Researcher: How does a nanobody grip a site that mixes charged side chains, hydrophobic patches and glycines offering little beyond backbone? That is the problem posed by the helices and loops of this DUF1801 domain-containing protein from a Paracoccaceae bacterium.

The target sequence: MLLDPHRLEEQLREATAIDTGVRDAYLTFAHARFPGETTVRPAGHGYIERELRFEAKGDWLYSAVLNQKWVLWYFRKPALNAGLIDPGETKERFPVSEETSRGEIKLRVRGSAEALAVLKWVGAE

The starting nanobody: QVQLQESGGGLVQAGGSLRLSCAVSGITSSTYIMYWYRQAPGKQRELVAIIYKAGPTNYADSAKGRFTISRDNTKNTVYLQMDNLKPEDTAVYYCNALRARGDYWGQGTQVTVSS

A model of the two together, with the target as the first chain:
Amino acid sequence: MLLDPHRLEEQLREATAIDTGVRDAYLTFAHARFPGETTVRPAGHGYIERELRFEAKGDWLYSAVLNQKWVLWYFRKPALNAGLIDPGETKERFPVSEETSRGEIKLRVRGSAEALAVLKWVGAE
Amino acid sequence: QVQLQESGGGLVQAGGSLRLSCAVSGITSSTYIMYWYRQAPGKQRELVAIIYKAGPTNYADSAKGRFTISRDNTKNTVYLQMDNLKPEDTAVYYCNALRARGDYWGQGTQVTVSS
Repeated sequence: MLLDPHRLEEQLREATAIDTGVRDAYLTFAHARFPGETTVRPAGHGYIERELRFEAKGDWLYSAVLNQKWVLWYFRKPALNAGLIDPGETKERFPVSEETSRGEIKLRVRGSAEALAVLKWVGAE
Repeated sequence: QVQLQESGGGLVQAGGSLRLSCAVSGITSSTYIMYWYRQAPGKQRELVAIIYKAGPTNYADSAKGRFTISRDNTKNTVYLQMDNLKPEDTAVYYCNALRARGDYWGQGTQVTVSS
């Protein structure tokens, strides 16, 4: 469930020079329907100005960070630790993904098709 | 050859229960994310339940509290226990097995809930 849709509108208004495919991917993530009690919250302050935070039961599971040329998607440690994400399978499914120094997985997403593939992978639609 | 075969559907009165089975062959279901989806006539297919490889489960809001996904690895079979069924649960139910290099679907089983 998307929280604070007005903030999402502000993020998109403030973000100039965003590629159309990237904007579409960000909107695809923002309107995703998750099973359970996962919420989608537009956020960002300071270093990371515009992101979507995917949260359930006090855990911040995923992040989608808006950039000009991609949405940077994170499979965060709480999701890995909860057994929602198998790291080896995820790297195989998305071979261009990268492991962060903290053991998370990040992926550059440039369009709605790839955003939808990520959503299915995490059990969303 | 990979096969997912759903069974256990049928006609049931509202308030009743059904247990769906997804018999899996050709792959080991415990190494896959296993899903139940459903599709009613004229509607988009929708997610019902997930059991992740490591064991956690999640449910669509429409299923939460009434349906339970489970897995019996000795039988290579995934189940959907459906309790307190309602007419709006009427649909074809599909199981799906997903891995990085595998996305397999069963042919579906019809569930019809009469008032």

Modeller: Charges need partners, nonpolar surfaces need a close fit, and backbone groups need hydrogen bonds if they are to be buried. All the structures and binding outcomes here are computed, and none is measured. Residues are numbered sequentially along each chain, not by an antibody scheme. Each variant is built on the running best and compared with it, beginning with the starting nanobody.

Researcher: What does Pro56→Val do in the binder's CDR2?

Modeller: Predicted affinity falls sharply. Pro56 rests against the target's Gly83 and Leu84, whereas the valine variant cannot be placed reliably on the target. Proline restricts the backbone as well as supplying a nonpolar surface, so it may hold this loop in a shape that valine does not.

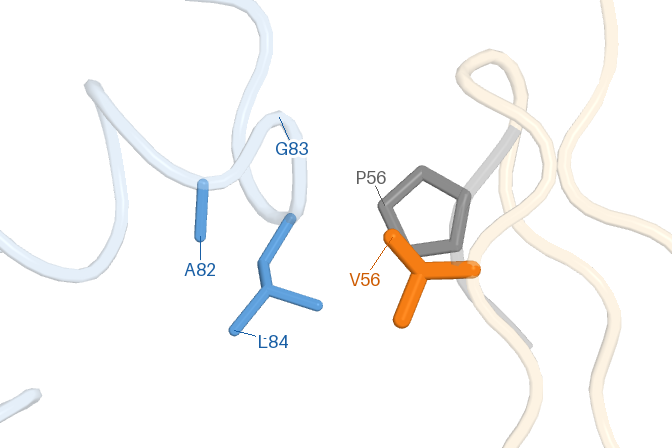
Pro56→Val near Ala82, Gly83 and Leu84, with the old side chain gray, the new one orange and the target's residues blue, as in all the close-ups. Only one of the repeated predictions is pictured each time, with dashes for its possible hydrogen bonds; only those that persist from model to model count as bonds in the text.

Researcher: And Ala54→Leu, in the same loop?

Modeller: Predicted affinity is essentially unchanged. Alanine touches the target's Gly83, and leucine does the same without finding another partner. The extra carbons seem to be tolerated but unused, and the running best keeps Ala54.

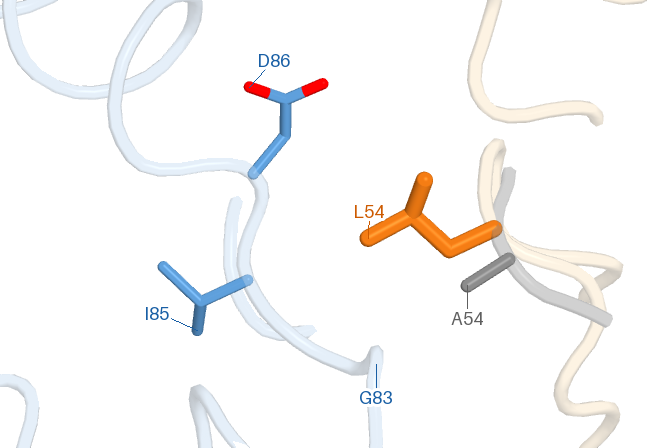
Ala54→Leu beside the target's Gly83, Ile85 and Asp86.

Researcher: How does Ile33→Tyr fare in CDR1?

Modeller: It underperforms badly in silico. Ile33 only grazes the target's Trp121, and with tyrosine the complex has no dependable predicted arrangement. A faint contact need not mean spare room: the ring may crowd the interface or the neighbouring binder loops.

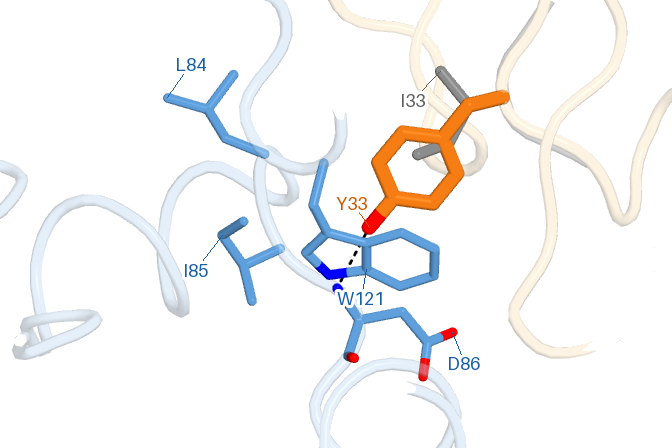
Ile33→Tyr with the target's Leu84, Ile85, Asp86 and Trp121.

Researcher: What about Leu98→Lys in CDR3?

Modeller: The result is a large fall in predicted affinity. Leu98 lies against the target's Lys120 and Trp121, where a lysine's hydrocarbon stem and an indole ring can both offer nonpolar surface. The variant's position on the target is uncertain, but putting a positive charge beside Lys120 while giving up leucine's fit is a plausible cause.

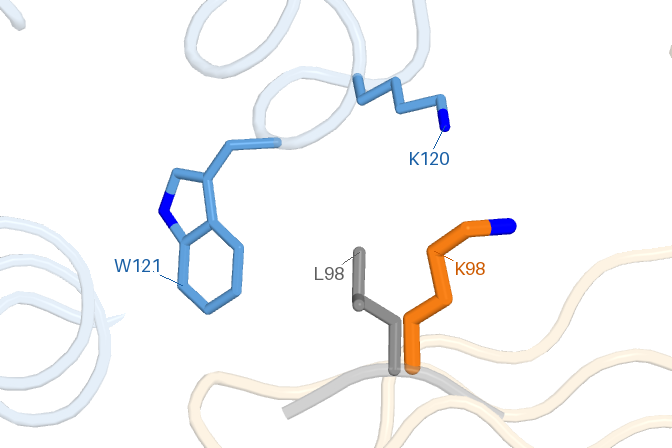
Leu98→Lys next to the target's Lys120 and Trp121.

Researcher: Further along CDR3, what comes of Ala100→Lys?

Modeller: This variant underperforms by a wide margin in silico. Ala100 nestles against the target's Glu89, Glu92 and Arg93, and its backbone hydrogen-bonds to Glu89. The glutamates might seem inviting for lysine, yet no trustworthy binding geometry emerges. The spot probably lacks room for a long side chain, and Arg93 could repel its charge.

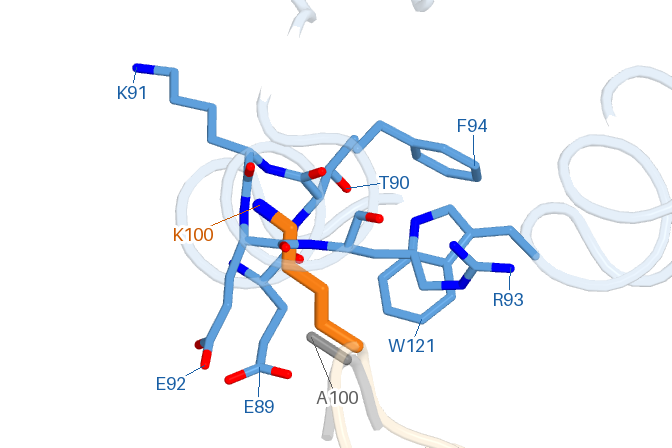
Ala100→Lys, with the variant laid onto the earlier design's pose, among target residues including Glu89, Glu92, Arg93 and Trp121.

Researcher: Back in CDR2, what does Tyr52→His do?

Modeller: Predicted affinity falls. Tyr52 leans on the target's Leu84 and hydrogen-bonds to the backbone of Val122. Histidine keeps the Leu84 contact but bonds to the backbone of Leu84 instead. A smaller, more polar ring is likely a poorer match for this hydrophobic patch, even with a hydrogen bond of its own.

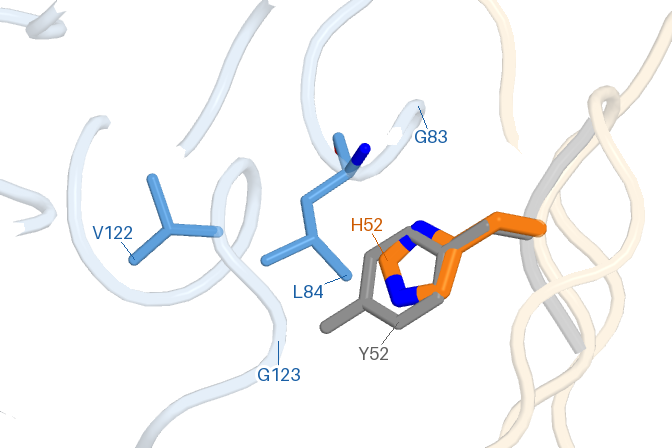
Tyr52→His with the target's Gly83, Leu84, Val122 and Gly123.

Researcher: And Asn58→Val, also in CDR2?

Modeller: Predicted affinity falls steeply. Asn58 sits against the target's Pro35, and the valine variant has no convincing modelled complex. A nonpolar residue would seem to suit proline, so that contact does not explain the loss. Valine's branching close to the backbone may be awkward here.

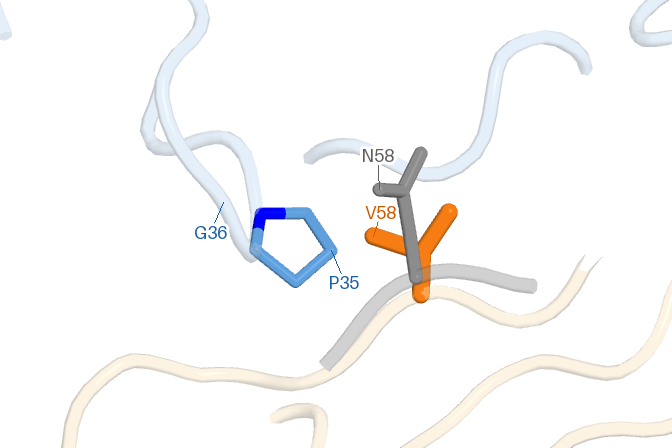
Asn58→Val beside the target's Pro35 and Gly36.

Researcher: How does Tyr52→Phe compare?

Modeller: It outperforms the starting nanobody in silico and becomes the running best. Removing the hydroxyl gives up the hydrogen bond to the target's Val122 backbone, but the ring now presses against both Leu84 and Val122. This suggests that nonpolar contact can more than make up for that bond in this design.

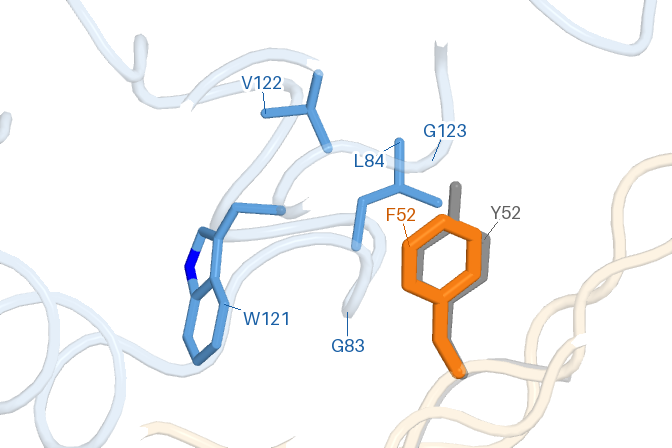
Tyr52→Phe with the target's Gly83, Leu84, Trp121, Val122 and Gly123.

Researcher: From there, what happens with Phe52→Met?

Modeller: Predicted affinity falls a long way, so Phe52 stays. Methionine touches the target's Gly123 in place of Leu84 and Val122. The rest of CDR2 changes partners too: Ala54 and Pro56 lose Gly83, and Lys53 switches its salt bridge from the target's Asp86 to Glu89. Hydrophobicity alone appears insufficient, and a flat, rigid ring may help seat the loop.

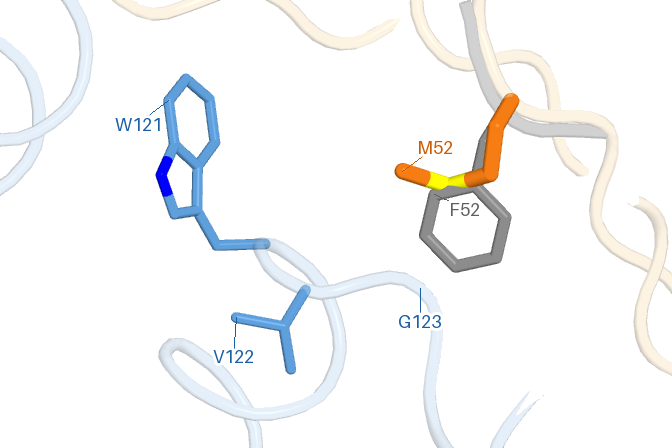
Phe52→Met, with the old binder laid onto the new pose, near the target's Trp121, Val122 and Gly123.

Researcher: What about the neighbouring CDR2 mutation, Lys53→Arg?

Modeller: Predicted affinity rises, and Arg53 joins Phe52 in the running best. Lysine forms a salt bridge with the target's Asp86. Arginine keeps that pairing while also bridging to Glu89 and lying against it. Its broad guanidinium group can donate hydrogen bonds in several directions, which probably suits these neighbouring carboxylates.

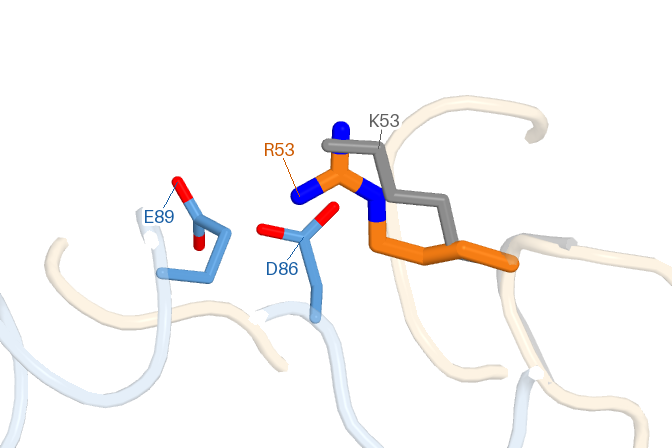
Lys53→Arg with the target's Asp86 and Glu89.

Researcher: At the end of CDR2, what does Tyr59→Val do?

Modeller: The variant outperforms the running best in silico, so Val59 is carried forward. Either residue makes the same backbone-to-backbone hydrogen bond with the target's Gly36. The new contacts are elsewhere: the binder's Leu47 reaches the target's Ala124, and Phe52 reaches Gly123. The benefit may be indirect, through a small change in how the nanobody settles against the target's C-terminal end.

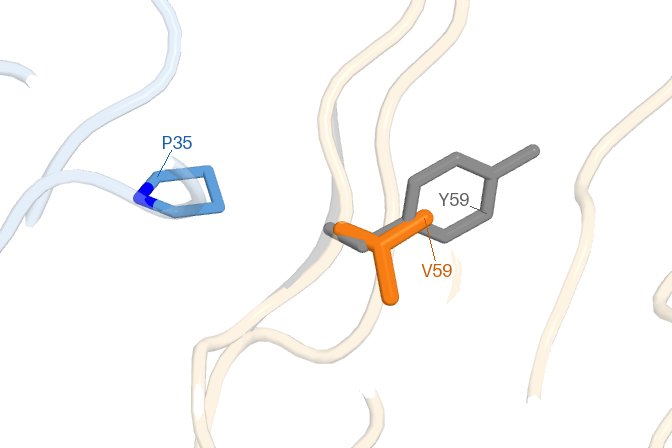
Tyr59→Val near the target's Pro35.

Researcher: And Arg53→Tyr?

Modeller: It underperforms in silico, and Arg53 is retained. Tyrosine contacts the target's Ile85 and Asp86 and hydrogen-bonds to the Asp86 backbone, but the salt bridges to Asp86 and Glu89 are gone. Elsewhere, the binder's Tyr35 gains contact with Gly123 and Ile50 with Pro35, while Leu47 loses Ala124 and its backbone bond to Glu125, and Arg99 fits less closely against Glu89. Amid that reshuffling, losing positive charge beside an acidic patch is the likeliest cost.

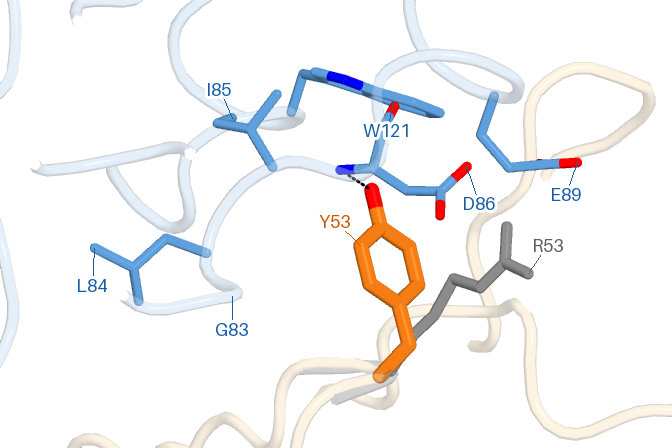
Arg53→Tyr among target residues including Ile85, Asp86 and Glu89.

Researcher: What is the effect of Ala54→Tyr?

Modeller: Predicted affinity falls. Tyrosine keeps alanine's contact with the target's Gly83 and also touches and hydrogen-bonds to Asp86. However, the binder's Arg53 loses its salt bridge to that same aspartate. The new side chain seems to compete with its neighbour, replacing a charged pairing with a neutral one.

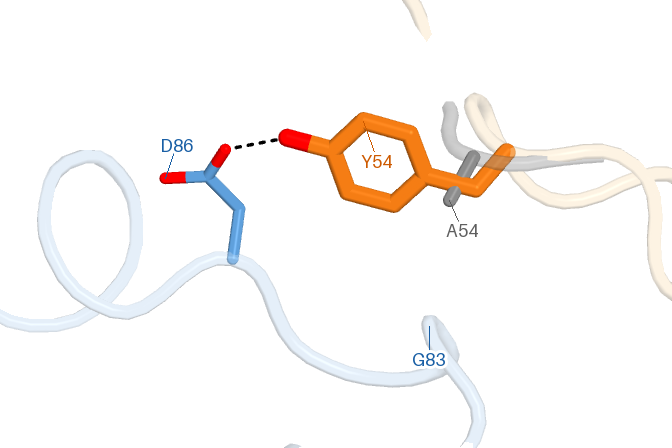
Ala54→Tyr beside the target's Gly83 and Asp86.

Researcher: What if Phe52→Tyr restores the original residue in this background?

Modeller: Predicted affinity holds about level, and the running best keeps Phe52. Tyrosine regains the hydrogen bond to the target's Val122 backbone and contacts Leu84 and Val122, though it loses Gly123. Phenylalanine's earlier advantage therefore seems to depend on context. With Arg53 and Val59 present, either six-membered ring serves.

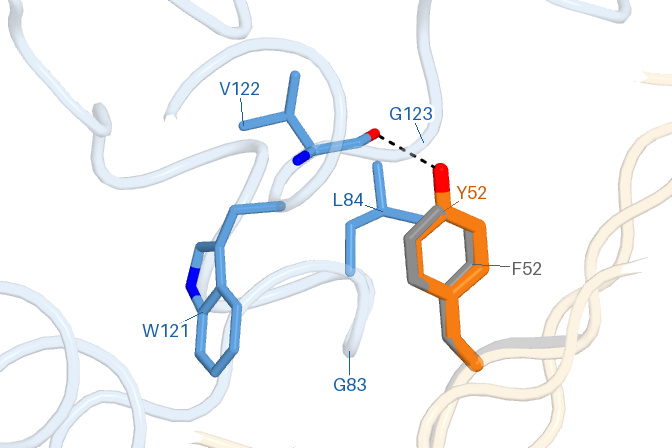
Phe52→Tyr with the target's Gly83, Leu84, Trp121, Val122 and Gly123.

Researcher: How does Ile50→Met fare at the start of CDR2?

Modeller: There is a sharp fall in predicted affinity. Ile50 covers the target's Gly123, while the methionine variant finds no reliable placement. Glycine allows a very close approach, and compact, branched isoleucine may fit that surface in a way that a longer, more flexible chain cannot.

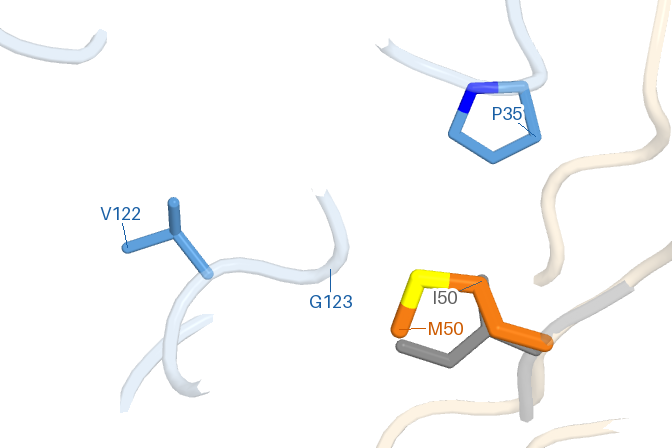
Ile50→Met near the target's Pro35, Val122 and Gly123.

Researcher: And Leu98→Trp in CDR3?

Modeller: It underperforms heavily in silico. Leucine's contacts with the target's Lys120 and Trp121 give way to a complex too uncertain to interpret. Tryptophan is largely nonpolar but much bulkier. Taken with the lysine variant, this suggests that the position needs both moderate size and hydrophobic character.

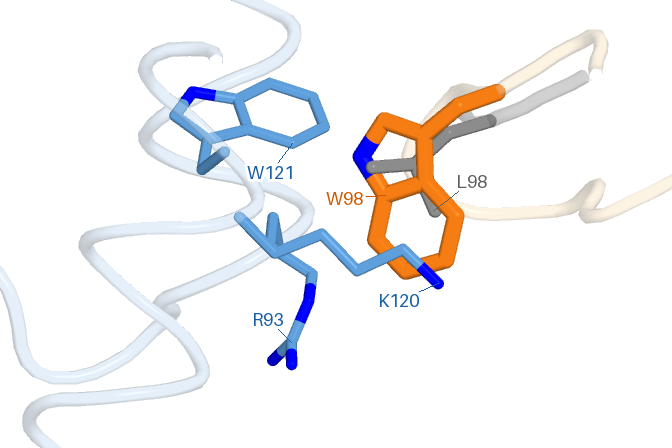
Leu98→Trp with the target's Arg93, Lys120 and Trp121.

Researcher: What does Ala54→Phe give?

Modeller: Predicted affinity falls markedly. Phenylalanine adds the target's Asp86 to alanine's Gly83 contact, but has no hydroxyl to offer the carboxylate. Over in CDR3, Arg99 loses its contact and salt bridge with Glu89. Since leucine is tolerated in the earlier background, the trouble is probably less about size alone than about an aromatic ring disturbing the nearby salt bridges.

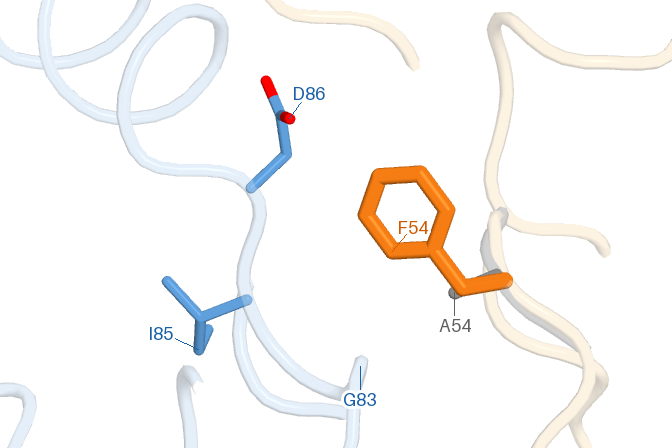
Ala54→Phe beside the target's Gly83, Ile85 and Asp86.

Researcher: What about Tyr35→Lys in CDR1?

Modeller: Predicted affinity stays much the same, and Tyr35 is kept. Lysine preserves the hydrogen bond to the backbone of the target's Lys120, though not tyrosine's close fit against that residue. The binder's Asn96 also loses its hydrogen bond to Lys120, Leu47 loses Ala124, and Phe52 loses Gly123. Why these losses cost so little is unclear, but the preserved bond may be this position's main contribution.

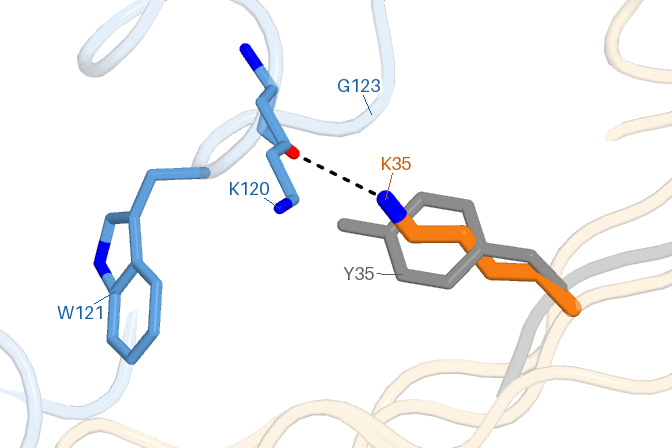
Tyr35→Lys with the target's Lys120, Trp121 and Gly123.

Researcher: Which design comes out best overall?

Modeller: The one carrying Tyr52→Phe, Lys53→Arg and Tyr59→Val. It far outperforms the starting nanobody in silico, and its interface is predicted with confidence.

Its sequence: QVQLQESGGGLVQAGGSLRLSCAVSGITSSTYIMYWYRQAPGKQRELVAIIFRAGPTNVADSAKGRFTISRDNTKNTVYLQMDNLKPEDTAVYYCNALRARGDYWGQGTQVTVSS

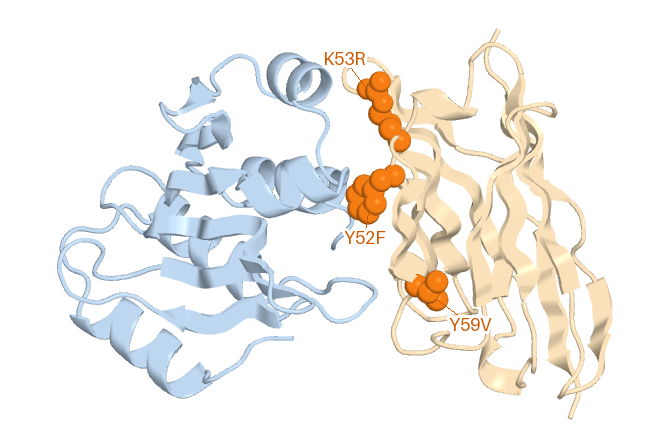
The whole final complex, with the target pale blue, the binder pale orange and the side chains that differ from the start as orange spheres.

Researcher: So what does this target want from a binder?

Modeller: The predictions favor a closely fitted nonpolar centre bordered by complementary charges. On the binder, that means phenylalanine or tyrosine at 52 against the target's Leu84 and Val122, Ile50 over Gly123, Pro56 against Gly83 and Leu84, and Leu98 against Lys120 and Trp121. They favor arginine at 53 to span the target's Asp86 and Glu89, and a small alanine at 100 beside the helix bearing Glu89, Glu92 and Arg93.

The modelled interface also pairs the binder's Arg99, Arg101, Lys64 and Asp103 with the target's Glu89, Glu92, Glu37 and Lys120, respectively, although no variant tests those binder positions. Hydrogen bonds involving backbone link the binder's Leu47 to Glu125, Val59 to Gly36 and Tyr35 to Lys120. Valine is favored over tyrosine at 59, while 35 accepts tyrosine or lysine, both hydrogen-bond donors.

The predictions argue against aromatic rings at binder positions 33, 53, 54 and 98, lysine at 98 or 100, methionine at 50 or 52, histidine at 52, and valine in place of Pro56 or Asn58. Above all, they favor preserving the close fit and the salt bridges around Asp86 and Glu89 over adding bulk for the sake of new contacts.